Interviewer: The surface this antibody Fv covers is a stretch of helices and loops on a HigA-like antitoxin from Gammaproteobacteria, with several arginines beside a nonpolar patch.

The target sequence is: MISRHPGGIIRRRYLEPLKLTMTDLAEAMGVSLSSVSRVVNEKAELTSEMALRLSHVIGGTPEMWVGLQTAYSLEKAKAEFSAEGLKRLNPALGEEAAA

The starting binder is: VH: EVQLVQSGAEVKKPGESLKISCKGSGYNSEYETIGWVRQMPGKGLEWMGDIWPEQGLIYYSEKFKVQVTISADKSISTAYLQWSSLKASDTAMYYCARTNLLTDIGFDYWGQGTLVTVSS VL: DIVMTQTPLSLSVTPGQPASISCRSSQSLLFFNGNQLLHWYLQKPGQSPQLLIYEASNRFEGVPDRFSGSGSGTDFTLKISRVEAEDVGVYYCMQDRAIPYTFGQGTKVEIK

Backbone model:
Amino acid sequence: MISRHPGGIIRRRYLEPLKLTMTDLAEAMGVSLSSVSRVVNEKAELTSEMALRLSHVIGGTPEMWVGLQTAYSLEKAKAEFSAEGLKRLNPALGEEAAA
Amino acid sequence: EVQLVQSGAEVKKPGESLKISCKGSGYNSEYETIGWVRQMPGKGLEWMGDIWPEQGLIYYSEKFKVQVTISADKSISTAYLQWSSLKASDTAMYYCARTNLLTDIGFDYWGQGTLVTVSS
Amino acid sequence: DIVMTQTPLSLSVTPGQPASISCRSSQSLLFFNGNQLLHWYLQKPGQSPQLLIYEASNRFEGVPDRFSGSGSGTDFTLKISRVEAEDVGVYYCMQDRAIPYTFGQGTKVEIK
């Protein structure tokens, strides 16, 4: 399953249609250009603090922005994940197959 | 399954108003947008605009920005396209189509279309 | 506006033979993250468009593997390795790299 980093959404759905630069965004958010640049260029995770600032400045809710980041981070982890060798400790998860 | 169900065909006269609808399962999702696409008789596809209902954001093609209004009611998972004063040149098939912003792979599901005929 | 130009506009194919459709954009469709924001749709007679290929080369779920897409930047190609009767209709490329989103003129594929 494909999941998109928030940076692409910020760029394509907000900055480009509104004709805003990353400098404009950083100034409005009260953070460094490098902090904004790393998130928008998908080099860093969108933190909860940045999500609060972002939602105030361009819209959306902090929950929406954090939700996008969480979906991306989880799908990225799933692509490399294997349950091999893990044991189920909670009986409510059902009977373990042959193991 | 994702489904988009549009309102039925319309026959109108020039100058009349019209509001057509697009109701979707999963439309009420925080990350879904609905786009409207026009297909004039015998012609290709034209993007009219998109709406992101949860954010209240509407993106118009400049060509259509003054001619139509795009809106939504997220409580009933429905997007709308409306004209205040129809012209004969508005005769076309109108499709709604959705994008899931979590995956963002273009218009992955389309409504069945609403045929609008405007004639004297 | 990004202009999308398809060639040919019409294609008549013997069943079982290959087909190839070109789409050229007036500007690069490359997004900063490496994705090509170019999608292919099929509109069968009397039906709504359906997604075939997203981001130049990825088949959408349920699309037969006889459909493939390639290309980058401004030049893109859709190929059907063996055309079947159910493949008739009008094929469109579409870009969502920049507003306004735009479609090619369409390529009508028919069976001889």

How should we read the comparisons?

Designer: Every structure and binding outcome here is computed, and none comes from an experiment. Each variant is compared with the baseline, the best design so far. Binder residues are marked heavy or light, and numbering is sequential along each chain.

Interviewer: Light Glu55 forms a salt bridge with target Arg4. Would light Glu55Asp hurt how the binder sticks?

Designer: No, no real effect is predicted, so the baseline stays. The shorter acid still reaches target Arg4, which probably explains the tolerance.

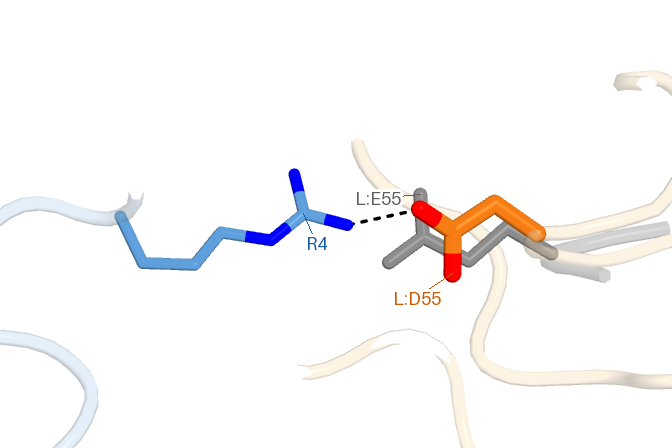
Light Glu55Asp beside target Arg4, with the old side chain gray, the new one orange and target residues blue. The close-ups each come from a single predicted structure, whose polar contacts are dashed; the discussion ignores those that don't recur across predictions.

Interviewer: Heavy Leu101 touches target Ile9, heavy Thr103 meets target Ile2 and Arg4, and light Arg97 pairs with target Glu16. Does heavy Leu101Trp/Thr103Val with light Arg97His weaken or strengthen binding?

Designer: It weakens predicted binding and is dropped. The tryptophan adds target Met64 and Leu68, but the valine loses Ile2 and the histidine loses the salt bridge. Heavy Trp52 and Gln55 also lose packing, perhaps through crowding, though no single swap can be blamed.

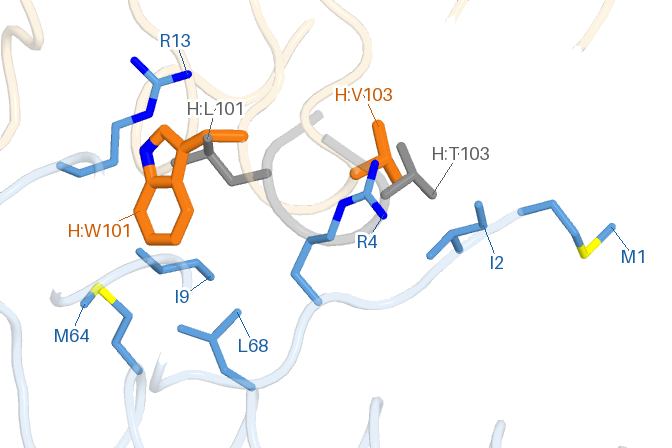
Heavy Leu101Trp/Thr103Val with target Ile2, Arg4, Ile9, Met64 and Leu68.

Interviewer: Heavy Glu30 only grazes target Met64. Does heavy Glu30Met leave binding unchanged?

Designer: No, predicted binding goes up, and this becomes the baseline. The new methionine rests against target Met64. A flexible, nonpolar side chain probably suits that greasy helix surface better than a charge does.

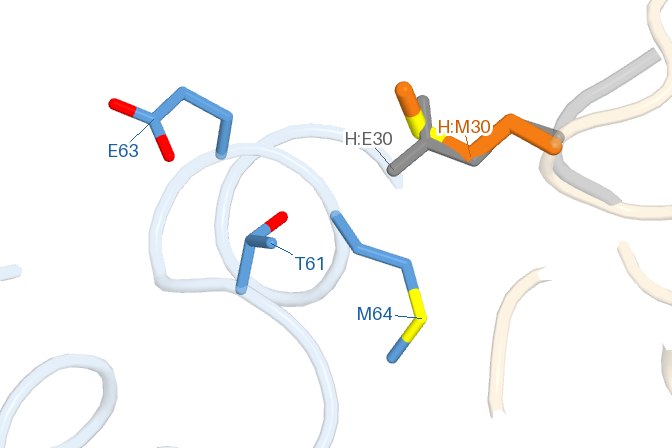
Heavy Glu30Met near target Thr61, Glu63 and Met64.

Interviewer: Heavy Tyr31 covers target Met64, Gly67 and Leu68, hydrogen bonding to the Met64 backbone. Light Phe32 covers target Gly8, Arg11, Asn41 and Glu42, and light Asp96 pairs with target Arg12. Is heavy Tyr31Phe with light Phe32Leu/Asp96Asn worth it?

Designer: Not for binding; no change is expected, and the baseline holds. The phenylalanine keeps the packing without the hydrogen bond, the leucine retains only target Glu42, and the asparagine gives up the salt bridge. A new hydrogen bond from light Asn33 to target Glu42 may partly compensate.

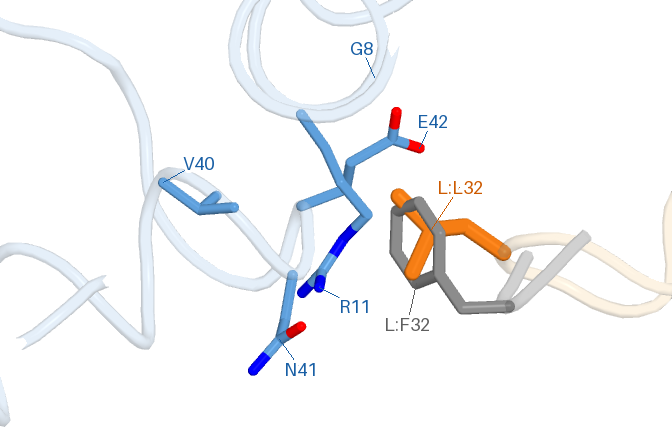
Light Phe32Leu with target Gly8, Arg11, Asn41 and Glu42.

Interviewer: Heavy Ser29 has no lasting contact, heavy Tyr31 sits as before, and heavy Gln55 touches target Met64 and hydrogen bonds to target Tyr14 and Gly60. Does heavy Ser29Phe/Tyr31Phe/Gln55Leu reduce affinity?

Designer: No, it greatly raises predicted affinity, and all three swaps enter the baseline. Heavy Leu55 nestles among target Tyr14, Ile58, Gly59, Gly60, Met64 and Trp65. Heavy Phe31 keeps its packing, while heavy Phe29 stays off the target. Filling that largely nonpolar hollow is the likeliest reason, although the leucine is not tested alone.

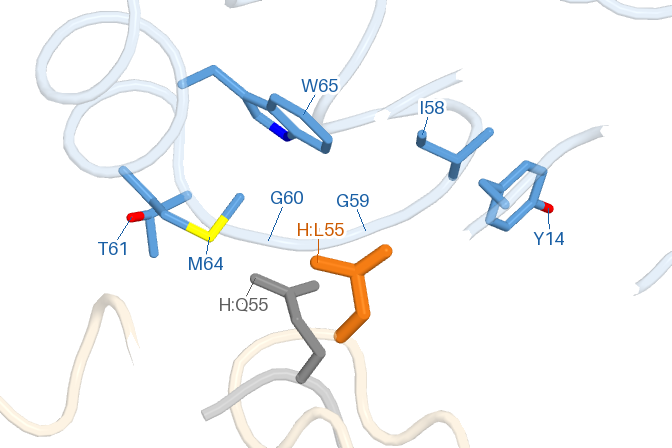
Heavy Gln55Leu among target Tyr14, Ile58, Gly60, Met64 and Trp65.

Interviewer: Heavy Leu55 occupies that hollow, and heavy Leu57 leans on target Tyr14. Would heavy Leu55Tyr/Leu57Val hurt?

Designer: Yes, it's predicted to hurt badly, so both leucines stay. The tyrosine misses target Ile58, Met64 and Trp65, and the valine loses contact altogether. Heavy Asp50 also loses its salt bridge. The ring may be too bulky to settle in, and the valine too short to reach.

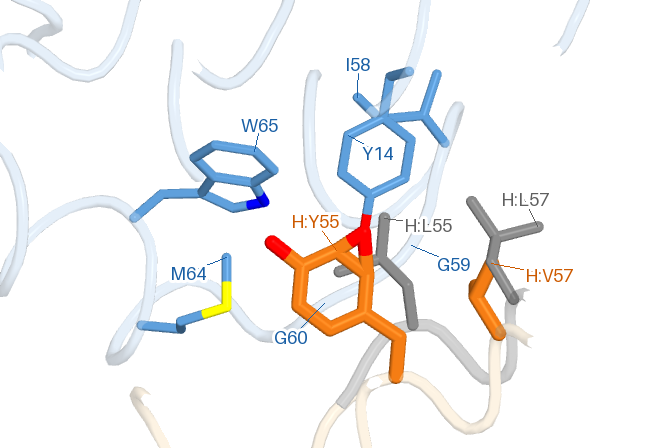
Heavy Leu55Tyr/Leu57Val with target Tyr14, Ile58, Met64 and Trp65.

Interviewer: Light Phe32 lies around target Arg11, light Leu37 touches target Arg12, and light Arg97 pairs with target Glu16. Does light Phe32Leu/Leu37Phe/Arg97Asn weaken or strengthen binding?

Designer: Neither; predicted binding is steady, and the baseline stands. The leucine keeps only target Arg11, the phenylalanine meets Arg12, and the bridge to Glu16 disappears. That bridge therefore seems dispensable here.

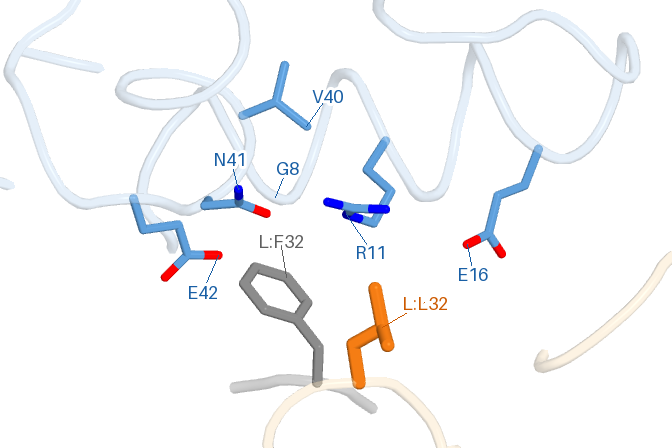
Light Phe32Leu near target Arg11, Glu16 and Glu42.

Interviewer: Heavy Glu54 rests on target Met64, and light Glu55 pairs with target Arg4. Does heavy Glu54Arg with light Glu55Asp leave binding unchanged?

Designer: Yes, essentially unchanged in the prediction, and neither is kept. Both contacts persist, suggesting that heavy position 54 packs through its carbon chain whatever the charge at its tip.

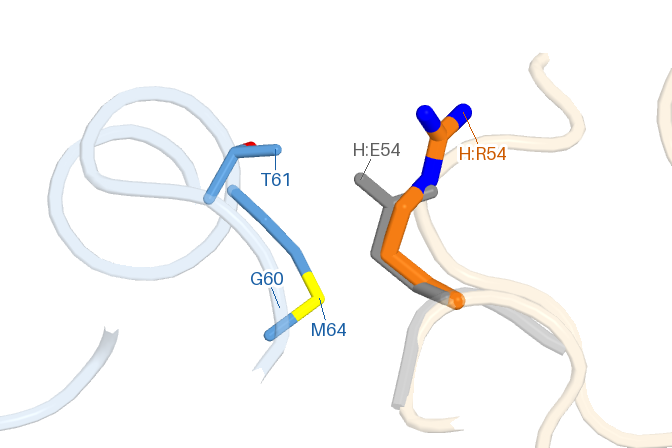
Heavy Glu54Arg beside target Gly60, Thr61 and Met64.

Interviewer: Heavy Asp50 bridges to target Arg13, and light Asn33 brushes target Glu42. Is heavy Asp50Leu with light Asn33Asp worthwhile?

Designer: No binding change is expected, so the baseline stays. The bridge goes, and the new aspartate sits near the like charge of target Glu42. Light Tyr101 gains a hydrogen bond to target Arg13, which may offset those costs.

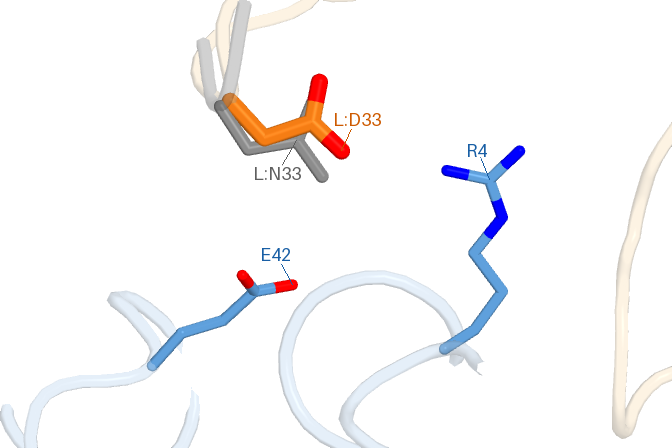
Light Asn33Asp with target Arg4 and Glu42.

Interviewer: Light Phe32 spans target Gly8, Arg11, Asn41 and Glu42, with light Asn33 at the fringe. Does light Phe32Trp/Asn33Asp reduce affinity?

Designer: No, modelled affinity stays as it is, as does the baseline. The tryptophan keeps those partners except target Gly8, and the aspartate only skims target Arg4. The larger ring apparently finds nothing extra to cover.

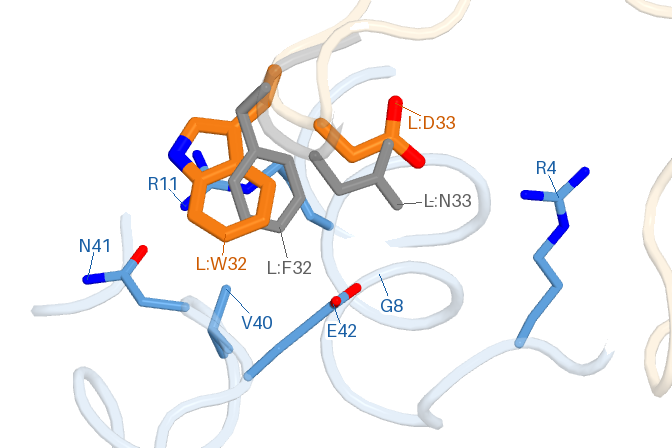
Light Phe32Trp/Asn33Asp near target Arg4, Arg11, Asn41 and Glu42.

Interviewer: Heavy Trp52 contacts target Ile9, Arg13, Met64 and Trp65. Heavy Glu54 touches target Met64, and heavy Asp104 bridges to target Arg12 and Arg13. Would heavy Trp52Tyr/Glu54Leu/Asp104Glu hurt?

Designer: Yes, a large loss is predicted, and the variant is discarded. The binder cannot be placed reliably, so there are no new contacts to interpret. Shrinking the central ring or lengthening the acid could spoil the fit, but that is conjecture.

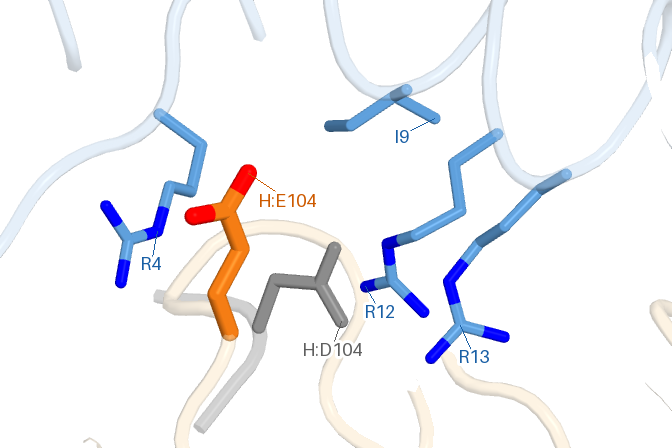
Heavy Asp104Glu, overlaid on the baseline's pose, with target Arg4, Ile9, Arg12 and Arg13.

Interviewer: Heavy Phe31 lies across target Met64, Gly67 and Leu68. Does heavy Phe31Ser weaken or strengthen binding?

Designer: It weakens computed binding, so phenylalanine stays. Serine hardly reaches target Met64, and heavy Met30 loses its contact there too. Glycine leaves a flat spot on a helix, which a broad ring probably covers far better than a small polar group.

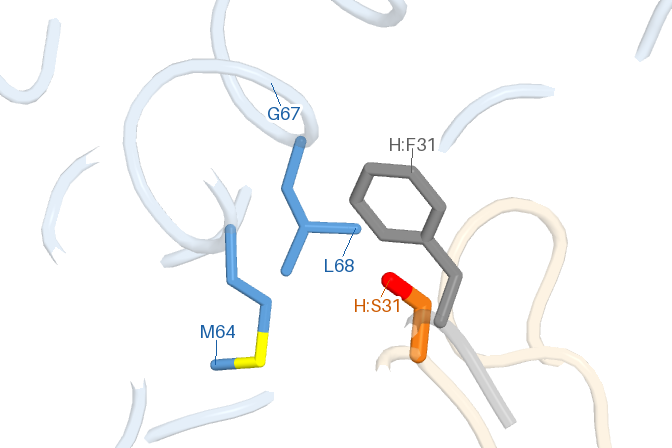
Heavy Phe31Ser beside target Met64, Gly67 and Leu68.

Interviewer: Light Asn33 and Asn35 just graze target Glu42 and Arg4, respectively. Does light Asn33Gly/Asn35Glu leave binding unchanged?

Designer: Yes, as modelled, and the baseline remains. The glycine makes no lasting contact, while the glutamate bridges to target Arg4. That arginine already has light Glu55 as a partner, so another acid may add little.

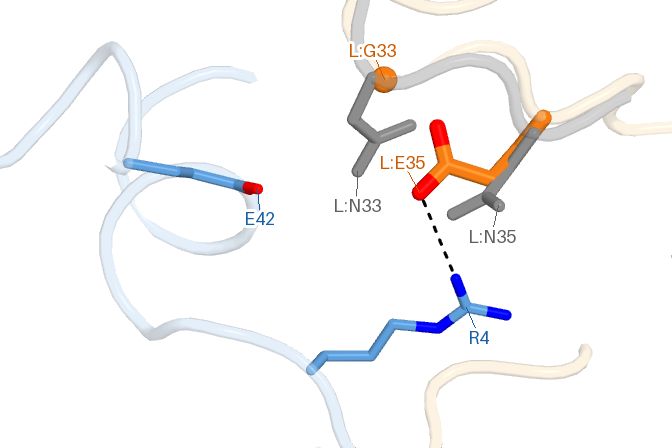
Light Asn33Gly/Asn35Glu with target Arg4 and Glu42.

Interviewer: Heavy Glu32 has no stable contact. Heavy Leu102 touches target Leu68 and shares a backbone hydrogen bond with target Arg4. Is heavy Glu32Ala/Leu102Phe worth it?

Designer: Probably, yes. A gain in binding is predicted, and both join the baseline. The phenylalanine keeps those contacts and extends to target Ala71, while the alanine stays off the target. Wider coverage of the nonpolar helix face is a plausible reason, though removing the acid could also contribute.

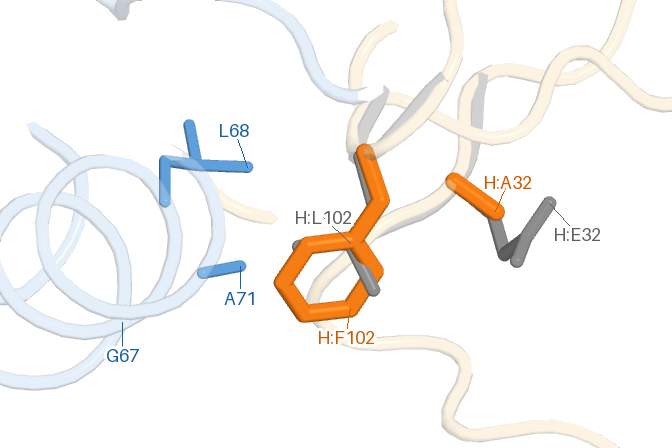
Heavy Glu32Ala/Leu102Phe near target Gly67, Leu68 and Ala71.

Interviewer: Heavy Glu54 now touches target Gly60 and Met64 and hydrogen bonds to target Thr61. Light Phe32 still lies around target Arg11. Does heavy Glu54Gln with light Phe32His reduce affinity?

Designer: No, predicted affinity holds level, and neither is adopted. The glutamine bonds backbone to backbone with target Gly60. The histidine gives up target Gly8 and Asn41 but hydrogen bonds to Arg11 and Glu42, apparently an even trade.

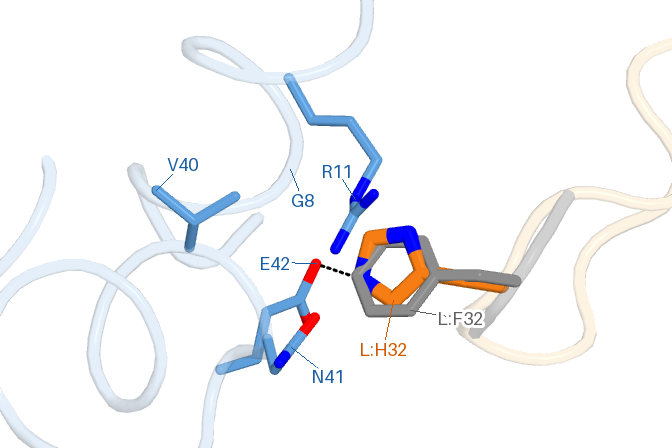
Light Phe32His with target Gly8, Arg11, Asn41 and Glu42.

Interviewer: Heavy Thr99 skims target Arg13, light Phe31 covers target Gly8, Arg11 and Arg12, and light Asn35 brushes target Arg4. Would heavy Thr99Leu with light Phe31Tyr/Asn35Glu hurt?

Designer: No, little effect is expected, and the baseline holds. The leucine rests on target Arg13, and the tyrosine shifts to target Arg12 and Glu16, hydrogen bonding to the latter. The glutamate forms no bridge this time. Other contacts with target Arg13 disappear, so gains and losses may cancel.

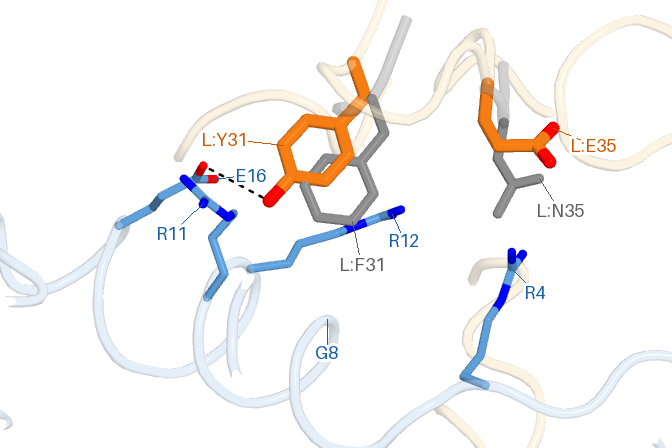
Light Phe31Tyr/Asn35Glu near target Arg4, Arg11, Arg12 and Glu16.

Interviewer: Heavy Asp104 forms salt bridges with target Arg12 and Arg13. Does heavy Asp104Asn weaken or strengthen binding?

Designer: Neither; it's predicted to be steady, and aspartate stays. Asparagine hydrogen bonds to both arginines, suggesting that a polar group of this size can serve without the charge.

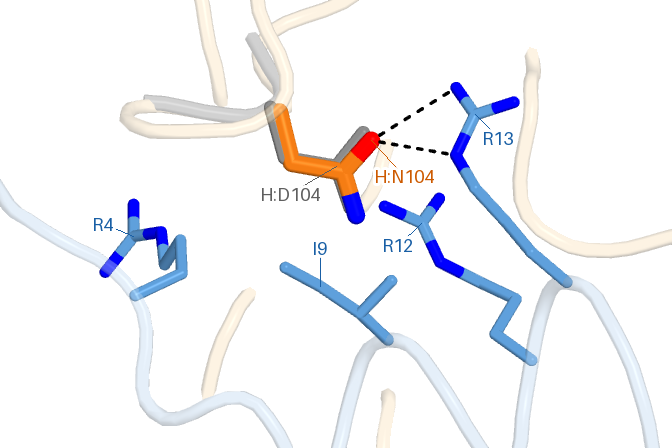
Heavy Asp104Asn with target Arg4, Ile9, Arg12 and Arg13.

Interviewer: Which design comes out best overall?

Designer: The one carrying heavy Ser29Phe/Glu30Met/Tyr31Phe/Glu32Ala/Gln55Leu/Leu102Phe with the starting light chain. It is predicted to bind far better than the start, with a confidently modelled interface.

Its sequence is: VH: EVQLVQSGAEVKKPGESLKISCKGSGYNFMFATIGWVRQMPGKGLEWMGDIWPELGLIYYSEKFKVQVTISADKSISTAYLQWSSLKASDTAMYYCARTNLFTDIGFDYWGQGTLVTVSS VL: DIVMTQTPLSLSVTPGQPASISCRSSQSLLFFNGNQLLHWYLQKPGQSPQLLIYEASNRFEGVPDRFSGSGSGTDFTLKISRVEAEDVGVYYCMQDRAIPYTFGQGTKVEIK

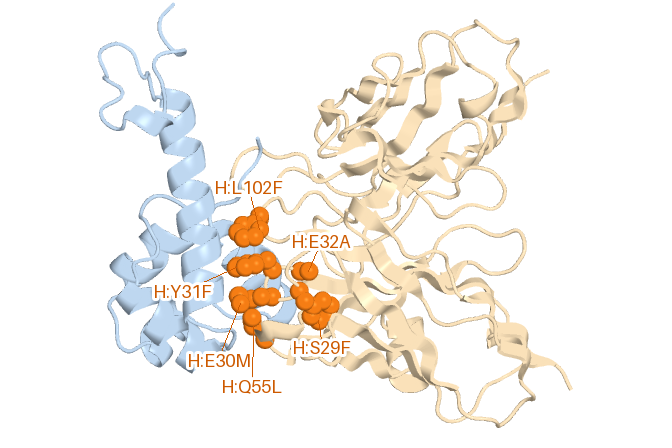
The whole final complex, with the target pale blue, the binder pale orange and side chains that differ from the start as orange spheres.

Interviewer: What does this target want from a binder?

Designer: The predictions favor nonpolar coverage around target Met64, Trp65 and Leu68. That means methionine at heavy 30, an aromatic ring at heavy 31, leucine at heavy 55 and phenylalanine at heavy 102, though only the first two are supported by single swaps. They also favor keeping heavy Trp52 at the center, heavy Leu57 on target Tyr14, and a short polar side chain at heavy 104 facing target Arg12 and Arg13.

Rearranging charges or resizing light Phe32 brings no predicted gain. Avoid serine at heavy 31. Be wary, too, of bulky rings at heavy 55 or 101, smaller residues at heavy 52 or 57, and a longer acid at heavy 104, each of which appears only within a combination predicted to bind worse.